The starting design is a 91-residue minibinder against coenzyme PQQ synthesis protein D (PqqD) from Actinomycetes. It lays an extended loop along a target strand and rests its second helix across the adjoining sheet. All structures and binding effects here are computed, so they are plausible estimates rather than measurements.

Target: MMNFALAPEVSVTDTEHGTVLLDERTGRYWLLNGTGALALRALLDGTSPQGVVASLCQRFPDAGTAQVEQDVDNLLHALRTAKVAAS

Starting design: MNLMSLDEIIERYAKGNSYVLFLPPLEGASREEKLKVGKVANKVLSEAAEKYKRGEKPNIEEVIKEVVKKEAEEDREMLIENLRKVLKPYQ

Co-folded model of the target and the binder:
């Protein structure tokens, strides 16, 4: 299982409509919608990417499994590419 | 990297897709100001998405003004301007 963690300088602020990630060092920040915030929290809690996909499919049954798999992969890729994720 | 258009971002919000939107830093803004702009921007996109789901074509400028009127009693003009700045790259 991959250990997912945010970089230490990144703060997480939950809002009614999603999450704001702020890089405290650079001042850059990122918005996650509600689905992205759920996925992020699950990853931070140690849920595998496959487990996150299963959870999202259960909560959002009208979203196709293939699309949810792609969304989770895209989220991980984006966070790592931006160096918001530590690993 | 090719920026996704604001219309595409709104559509993804409406479909419930997970999405990460990179916002430019606000020069000279405090941490508190950045977080407030981020929070309000997320609400703007969420409300634009609701309009999209109803079959309307959301006008982002109108949505910004509607949301700021609800979220702020002071400094509305500054908040509007900051929202314009961070969303401008996607227009």
């Amino acid at each position: 299982m991959m250990n997912f963690a945010l970089a230490p300088e990144v703060s997480v602020t939950d809002t009614e409509h999603g999450t704001v990630l702020l890089d405290e060092r650079t001042g850059r920040y990122w918005l996650l919608n509600g689905t992205g915030a759920l996925a992020l929290r699950a990853l931070l809690d140690g849920t595998s990417p496959q487990g996150v996909v299963a959870s999202l499919c259960q909560r959002f049954p009208d979203a196709g499994t293939a699309q949810v798999e792609q969304d989770v992969d895209n989220l991980l890729h984006a966070l790592r590419t931006a160096k918001v994720a530590a690993s | 990297m090719n920026l996704m258009s604001l219309d595409e971002i709104i559509e993804r919000y409406a479909k419930g897709n997970s999405y990460v939107l990179f916002l430019p830093p606000l020069e000279g803004a405090s941490r508190e100001e950045k977080l407030k702009v981020g929070k309000v921007a997320n609400k703007v996109l969420s409300e634009a998405a609701e309009k999209y789901k109803r079959g309307e074509k959301p006008n982002i400028e109108e949505v910004i003004k509607e949301v700021v009127k609800k979220e702020a009693e002071e400094d509305r003009e500054m908040l509007i301007e900051n929202l314009r700045k961070v969303l401008k790259p996607y227009q």

In the binder's loop, Tyr19, Leu21 and Leu23 form backbone hydrogen bonds with target Asn33, Leu31 and Tyr29, while binder Val20 nestles among target Trp30, Leu32 and Leu75. The second helix reaches from a salt bridge between its Arg31 and target Glu24 to a cluster of contacts around target His17. Each candidate is compared with the template, the best design so far.

## Candidate 1: S18A/F22P

S18A/F22P leaves the binder's predicted hold on the target tighter than the starting design's. Both loop positions keep their partners, Ala18 against target Thr35 and Pro22 against target Trp30. Proline may stiffen the loop in its bound shape, but neither edit is tested alone. Both enter the template.

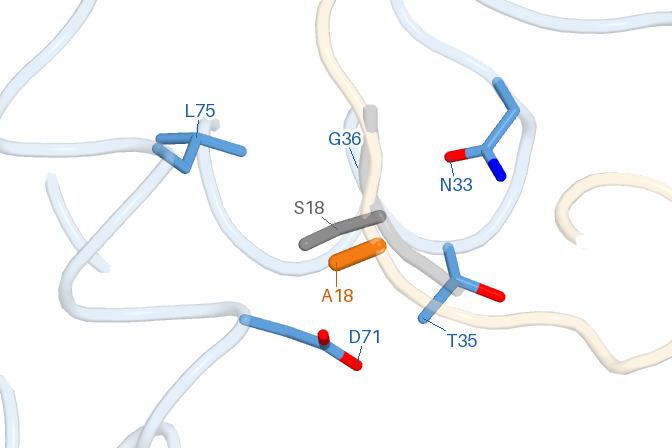
S18A near target Thr35 and Asp71, with the old side chain gray, the new one orange and target residues blue. The close-ups each come from a single predicted structure, whose polar contacts are dashed; a bond that most other predictions lack is treated as absent in the text.

## Candidate 2: M1S/N42L

M1S/N42L, placed in the template, shifts modelled binding favorably. Binder position 1 has no stable target contact either way. On the second helix, Leu42 gives up asparagine's hydrogen bond to the target Leu32 backbone, keeps target His17 and Leu31, and adds Gly18 and Thr19. Broader nonpolar coverage plausibly outweighs the lost bond, although binder Leu35 slips off target Val20. Both edits carry forward.

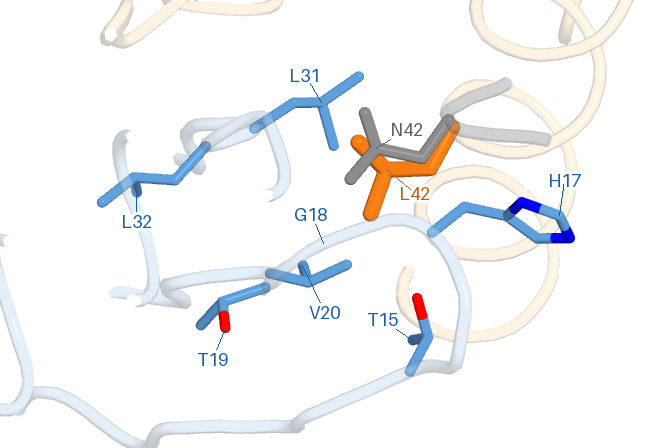
N42L among target His17, Gly18, Thr19, Leu31 and Leu32.

## Candidate 3: Y19P

Y19P yields a binder predicted to be tighter. Tyrosine's backbone bonds to target Asn33 disappear, and proline only grazes the target. Nearby, binder Arg12 trades a salt bridge with target Asp71 for a hydrogen bond to Gln67, binder Asn17 bonds to the target Ala63 backbone, and binder Leu21 loses side-chain contact with target Leu31. The benefit may come from a reshaped, more rigid loop. Pro19 joins the template.

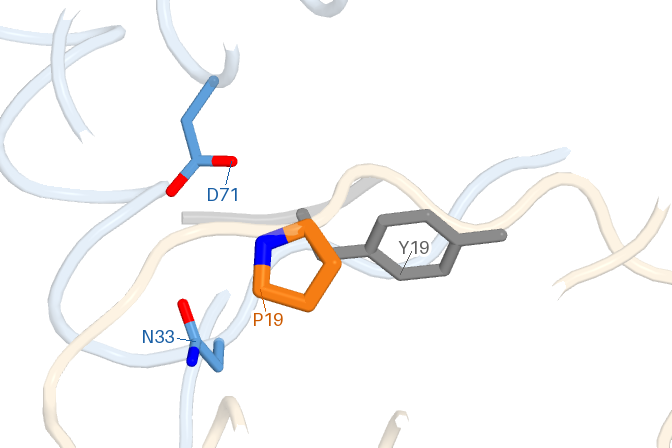
Y19P beside target Asn33 and Asp71.

## Candidate 4: K39M

With K39M, predicted affinity holds. Lysine on the second helix rests against target Thr15, and methionine reaches Thr13 as well. The added contact brings no evident benefit, so the template keeps Lys39.

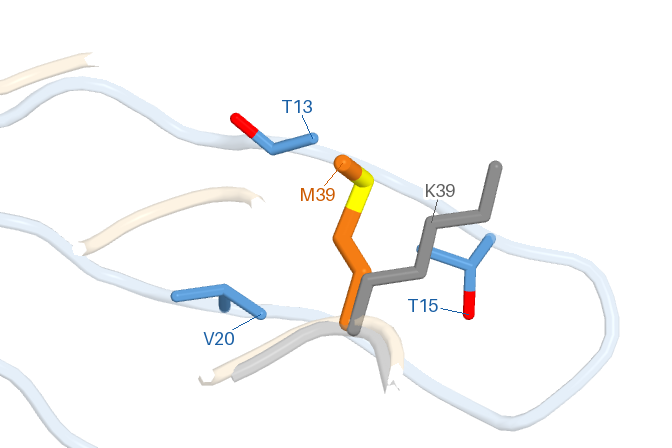
K39M over target Thr13, Thr15 and Val20.

## Candidate 5: S46A

Within the binder, the S46A change does not appreciably alter computed affinity. Alanine still touches target His17 from the second helix but cannot make serine's hydrogen bond, which suggests that this bond contributes little. The template is unchanged.

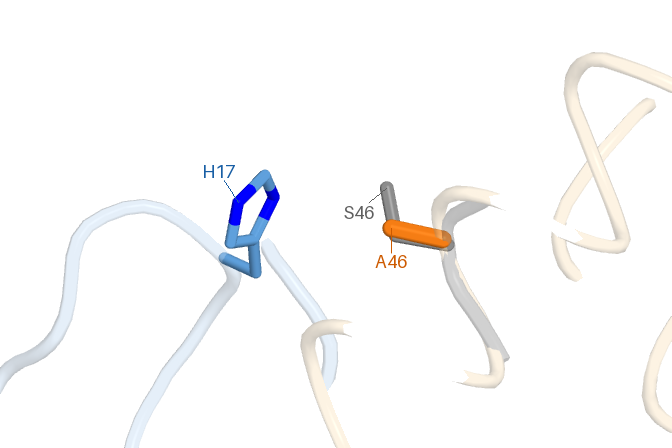
S46A next to target His17.

## Candidate 6: G38I/S46T

G38I/S46T leaves the modelled hold looser than the template's. Where glycine hardly meets the target, Ile38 presses on target Val20, Tyr29 and Leu31. Thr46 stays against target His17 without the hydrogen bond. Binder Arg31 and Leu35 lose target Leu22, and binder Leu42 loses target Thr19. Since Ala46 sheds the same bond harmlessly, added bulk may be displacing the helix. Neither edit is kept.

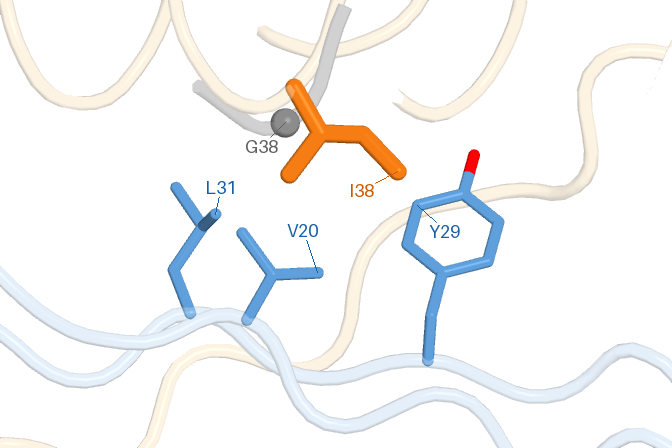
G38I facing target Val20, Tyr29 and Leu31.

## Candidate 7: L23N

L23N, placed in the template, shifts predicted binding unfavorably. The loop's backbone bond to target Tyr29 survives, but the side chain leaves target Tyr29 and Leu31 for Arg28. Binder Pro22 also loses target Trp30, though binder Leu21 and Leu26 gain contacts. A polar amide probably suits this hydrophobic patch poorly. Leu23 stays.

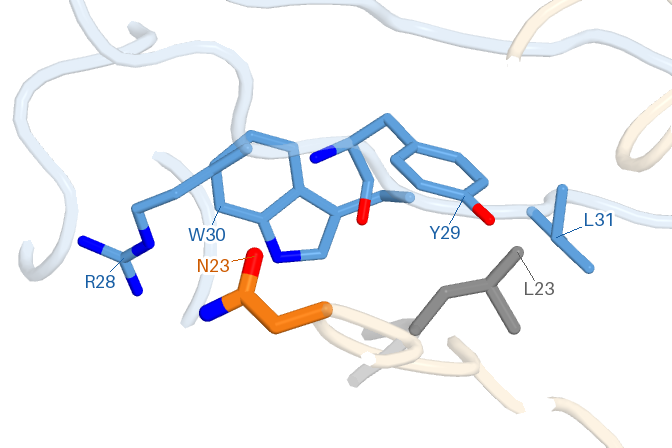
L23N along target Arg28, Tyr29, Trp30 and Leu31.

## Candidate 8: A18M/L42Y

A18M/L42Y yields a binder expected to be far looser. Met18 keeps alanine's partners and extends to target Gly36, Ala39, Val72 and Leu75. Tyr42 bonds to the target His17 backbone and exchanges target Thr19 for Asn33, while binder Lys43 and Ser46 no longer lean on His17. Either larger side chain could be crowding the interface despite the new contacts. Both are set aside.

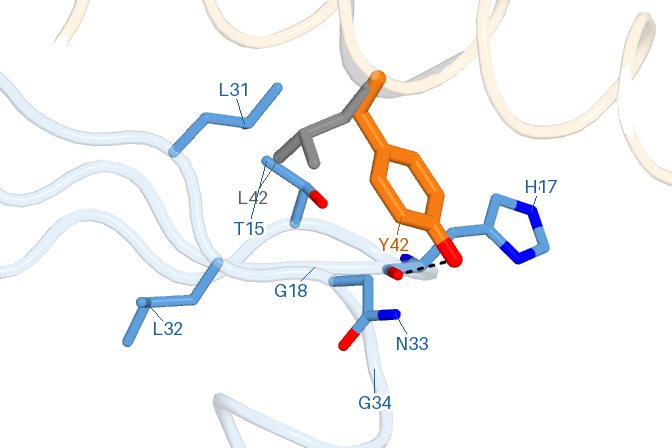
L42Y with target His17, Gly18, Leu31 and Asn33.

## Candidate 9: N17Y/L21V

As a result of N17Y/L21V, computed affinity decreases. In the loop, Tyr17 spreads over target Ala63, Gly64, Gln67 and Val68, bonding to the backbone of Gly64 instead of Ala63. Val21 keeps its backbone bond to target Leu31 and adds side-chain contact. Binder Arg12 loses target Gln67, perhaps displaced by the ring, though the two edits cannot be separated. The template stands.

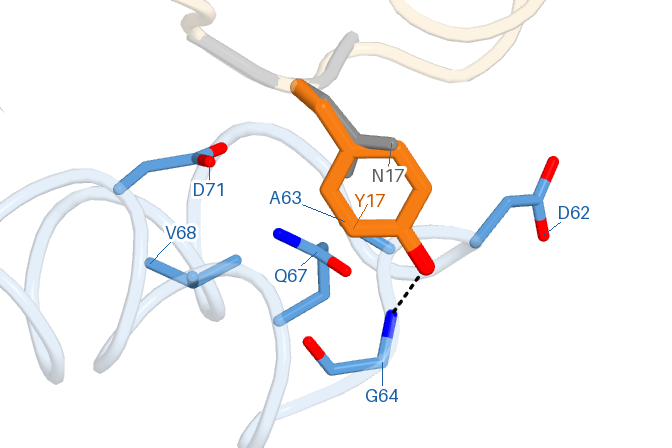
N17Y by target Ala63, Gly64, Gln67 and Val68.

## Candidate 10: V20Y/L42Y

The V20Y/L42Y change greatly decreases the binder's predicted affinity. Tyr20 hydrogen-bonds to target Trp30 and reaches Ala78, but abandons valine's contacts with target Leu32, Asn74 and Leu75. Tyr42 again bonds to the target His17 backbone and loses Thr19. Both Tyr42 candidates fare very poorly, which casts suspicion on that ring without isolating it. Neither edit carries forward.

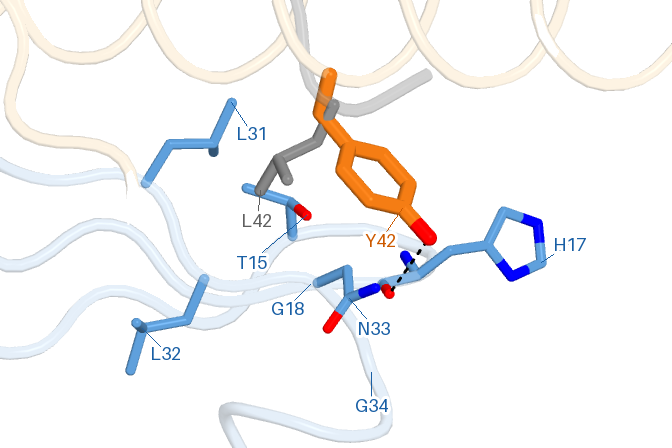
L42Y amid target Thr15, His17, Gly18, Leu31 and Asn33.

## Candidate 11: R31K

R31K leaves the predicted hold about as it was. From the start of the second helix, lysine reproduces arginine's salt bridge to target Glu24 and its contact with target Leu22. Either long, positive side chain seems to serve. Arg31 remains.

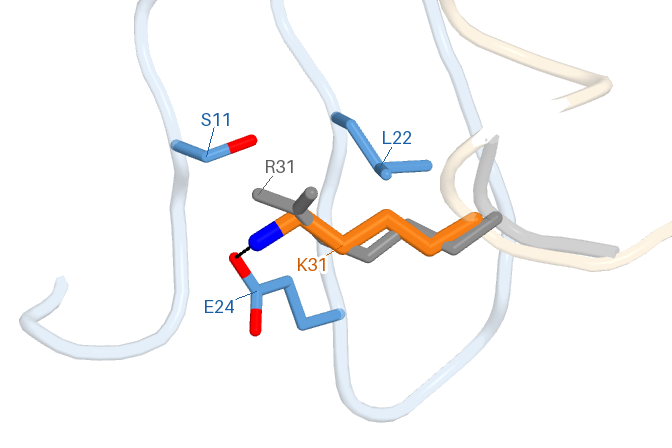
R31K opposite target Leu22 and Glu24.

## Candidate 12: L26Y/L45I

L26Y/L45I, placed in the template, leaves modelled binding roughly where it was. Before and after, loop position 26 only brushes target Tyr29, and helix position 45 only skims target Leu31. Both appear peripheral, and the template keeps its leucines.

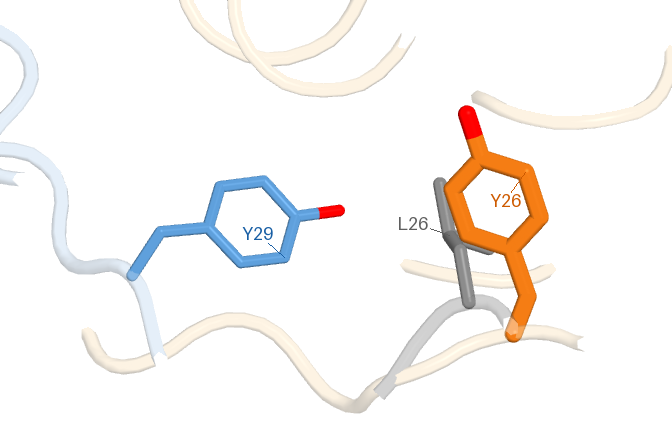
L26Y near target Tyr29.

## Candidate 13: R12I/K34Y

R12I/K34Y yields a looser binder in the prediction. On the first helix, Ile12 loses arginine's hydrogen bond to target Gln67 and finds no lasting partner. On the second, Tyr34 stays against target Tyr29 but lacks lysine's bond to the target Gly27 backbone. Either missing polar link could explain the decline, even though binder Asn17 gains a bond to target Asp71. Both edits are dropped.

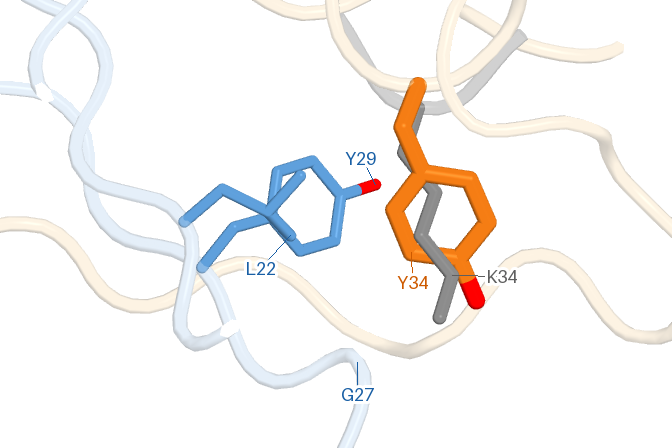
K34Y beside target Leu22, Gly27 and Tyr29.

## Candidate 14: R12Q/N17V

As a result of R12Q/N17V, expected affinity decreases. Gln12 does not maintain arginine's link to target Gln67. Val17 loses the hydrogen bonds to target Asn33 and Ala63, settling instead against Thr35, Asp71 and Leu75. These new contacts apparently cannot replace the polar network, and the template keeps Arg12 and Asn17.

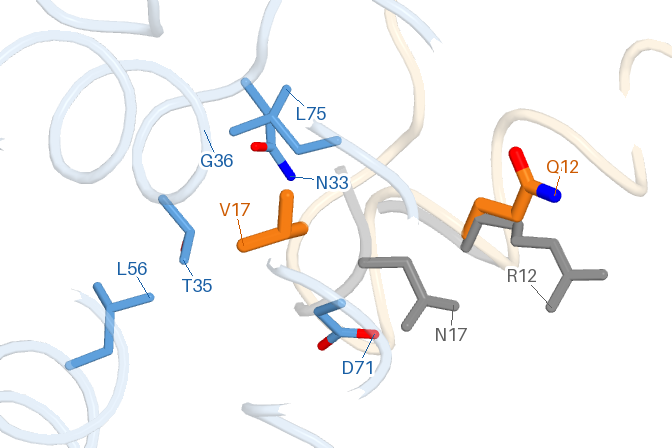
R12Q/N17V near target Asn33, Thr35, Asp71 and Leu75, with the old binder overlaid on the new pose.

## Candidate 15: L23F/K34Y

The L23F/K34Y change decreases the binder's modelled affinity. Phe23 preserves leucine's backbone bond and its contacts with target Tyr29 and Leu31. Tyr34 touches target Gly27 and Tyr29 without lysine's hydrogen bond, and binder Arg31 loses target Leu22. Tyr34 again accompanies a decline, but the larger ring at position 23 may also contribute. Neither is adopted.

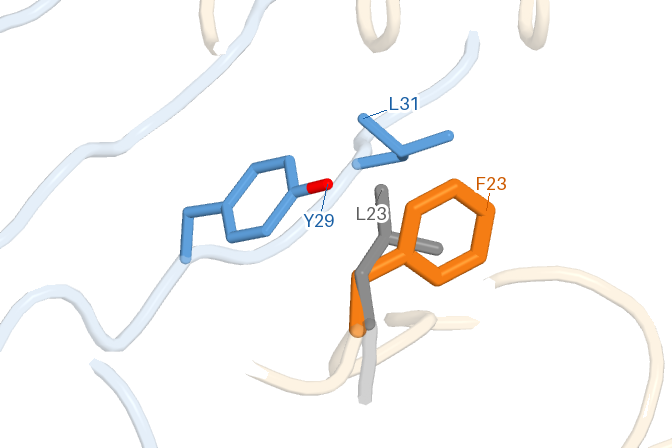
L23F against target Tyr29 and Leu31.

## Candidate 16: L21P/L26E

L21P/L26E leaves the predicted hold far looser than the template's. Pro21 has no amide hydrogen, and the backbone pairing with target Leu31 disappears. Glu26 loses leucine's faint contact with target Tyr29. Further away, binder Arg12 and Asn17 lose their bonds to target Gln67 and Ala63. Broken strand pairing is the likeliest cause, though proline is not tested alone. The template stays as it is.

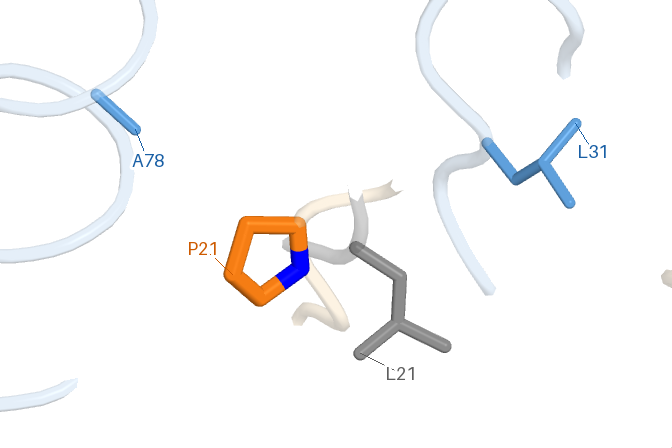
L21P with target Leu31 and Ala78.

## What the target wants

The best design is candidate 3, which carries M1S/S18A/Y19P/F22P/N42L. It is predicted to bind far better than the start, with a confidently modelled interface.

Final design: SNLMSLDEIIERYAKGNAPVLPLPPLEGASREEKLKVGKVALKVLSEAAEKYKRGEKPNIEEVIKEVVKKEAEEDREMLIENLRKVLKPYQ

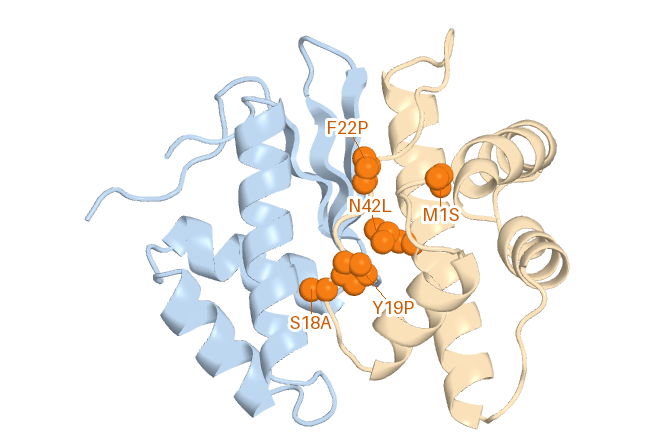
The final complex, with the target pale blue, the binder pale orange and side chains that differ from the start as orange spheres.

The predictions favor a binder loop whose positions 21 and 23 pair through their backbones with target Leu31 and Tyr29. Aliphatic side chains suit this stretch, with Val20 beside target Trp30 and Leu75, and Leu23 over target Tyr29 and Leu31. The preferred loop also has a small Ala18 and prolines at 19 and 22, although only Pro19 is shown to help by itself.

On the second helix, the favored arrangement has leucine at 42 against target His17 and Leu31, glycine at 38, and either arginine or lysine at 31 facing target Glu24. The hydrogen bonds from binder Arg12, Asn17 and Lys34 to target Gln67, Ala63 and Gly27 appear worth keeping, on the evidence of paired edits. Binder positions 26, 39, 45 and 46 each tolerate at least one substitution.

The predictions argue against a polar residue like asparagine at 23 and, less directly, against proline at 21 and extra bulk at 18, 20, 38 or 42. Added contacts are a poor guide on this target, because they often come at the expense of existing ones.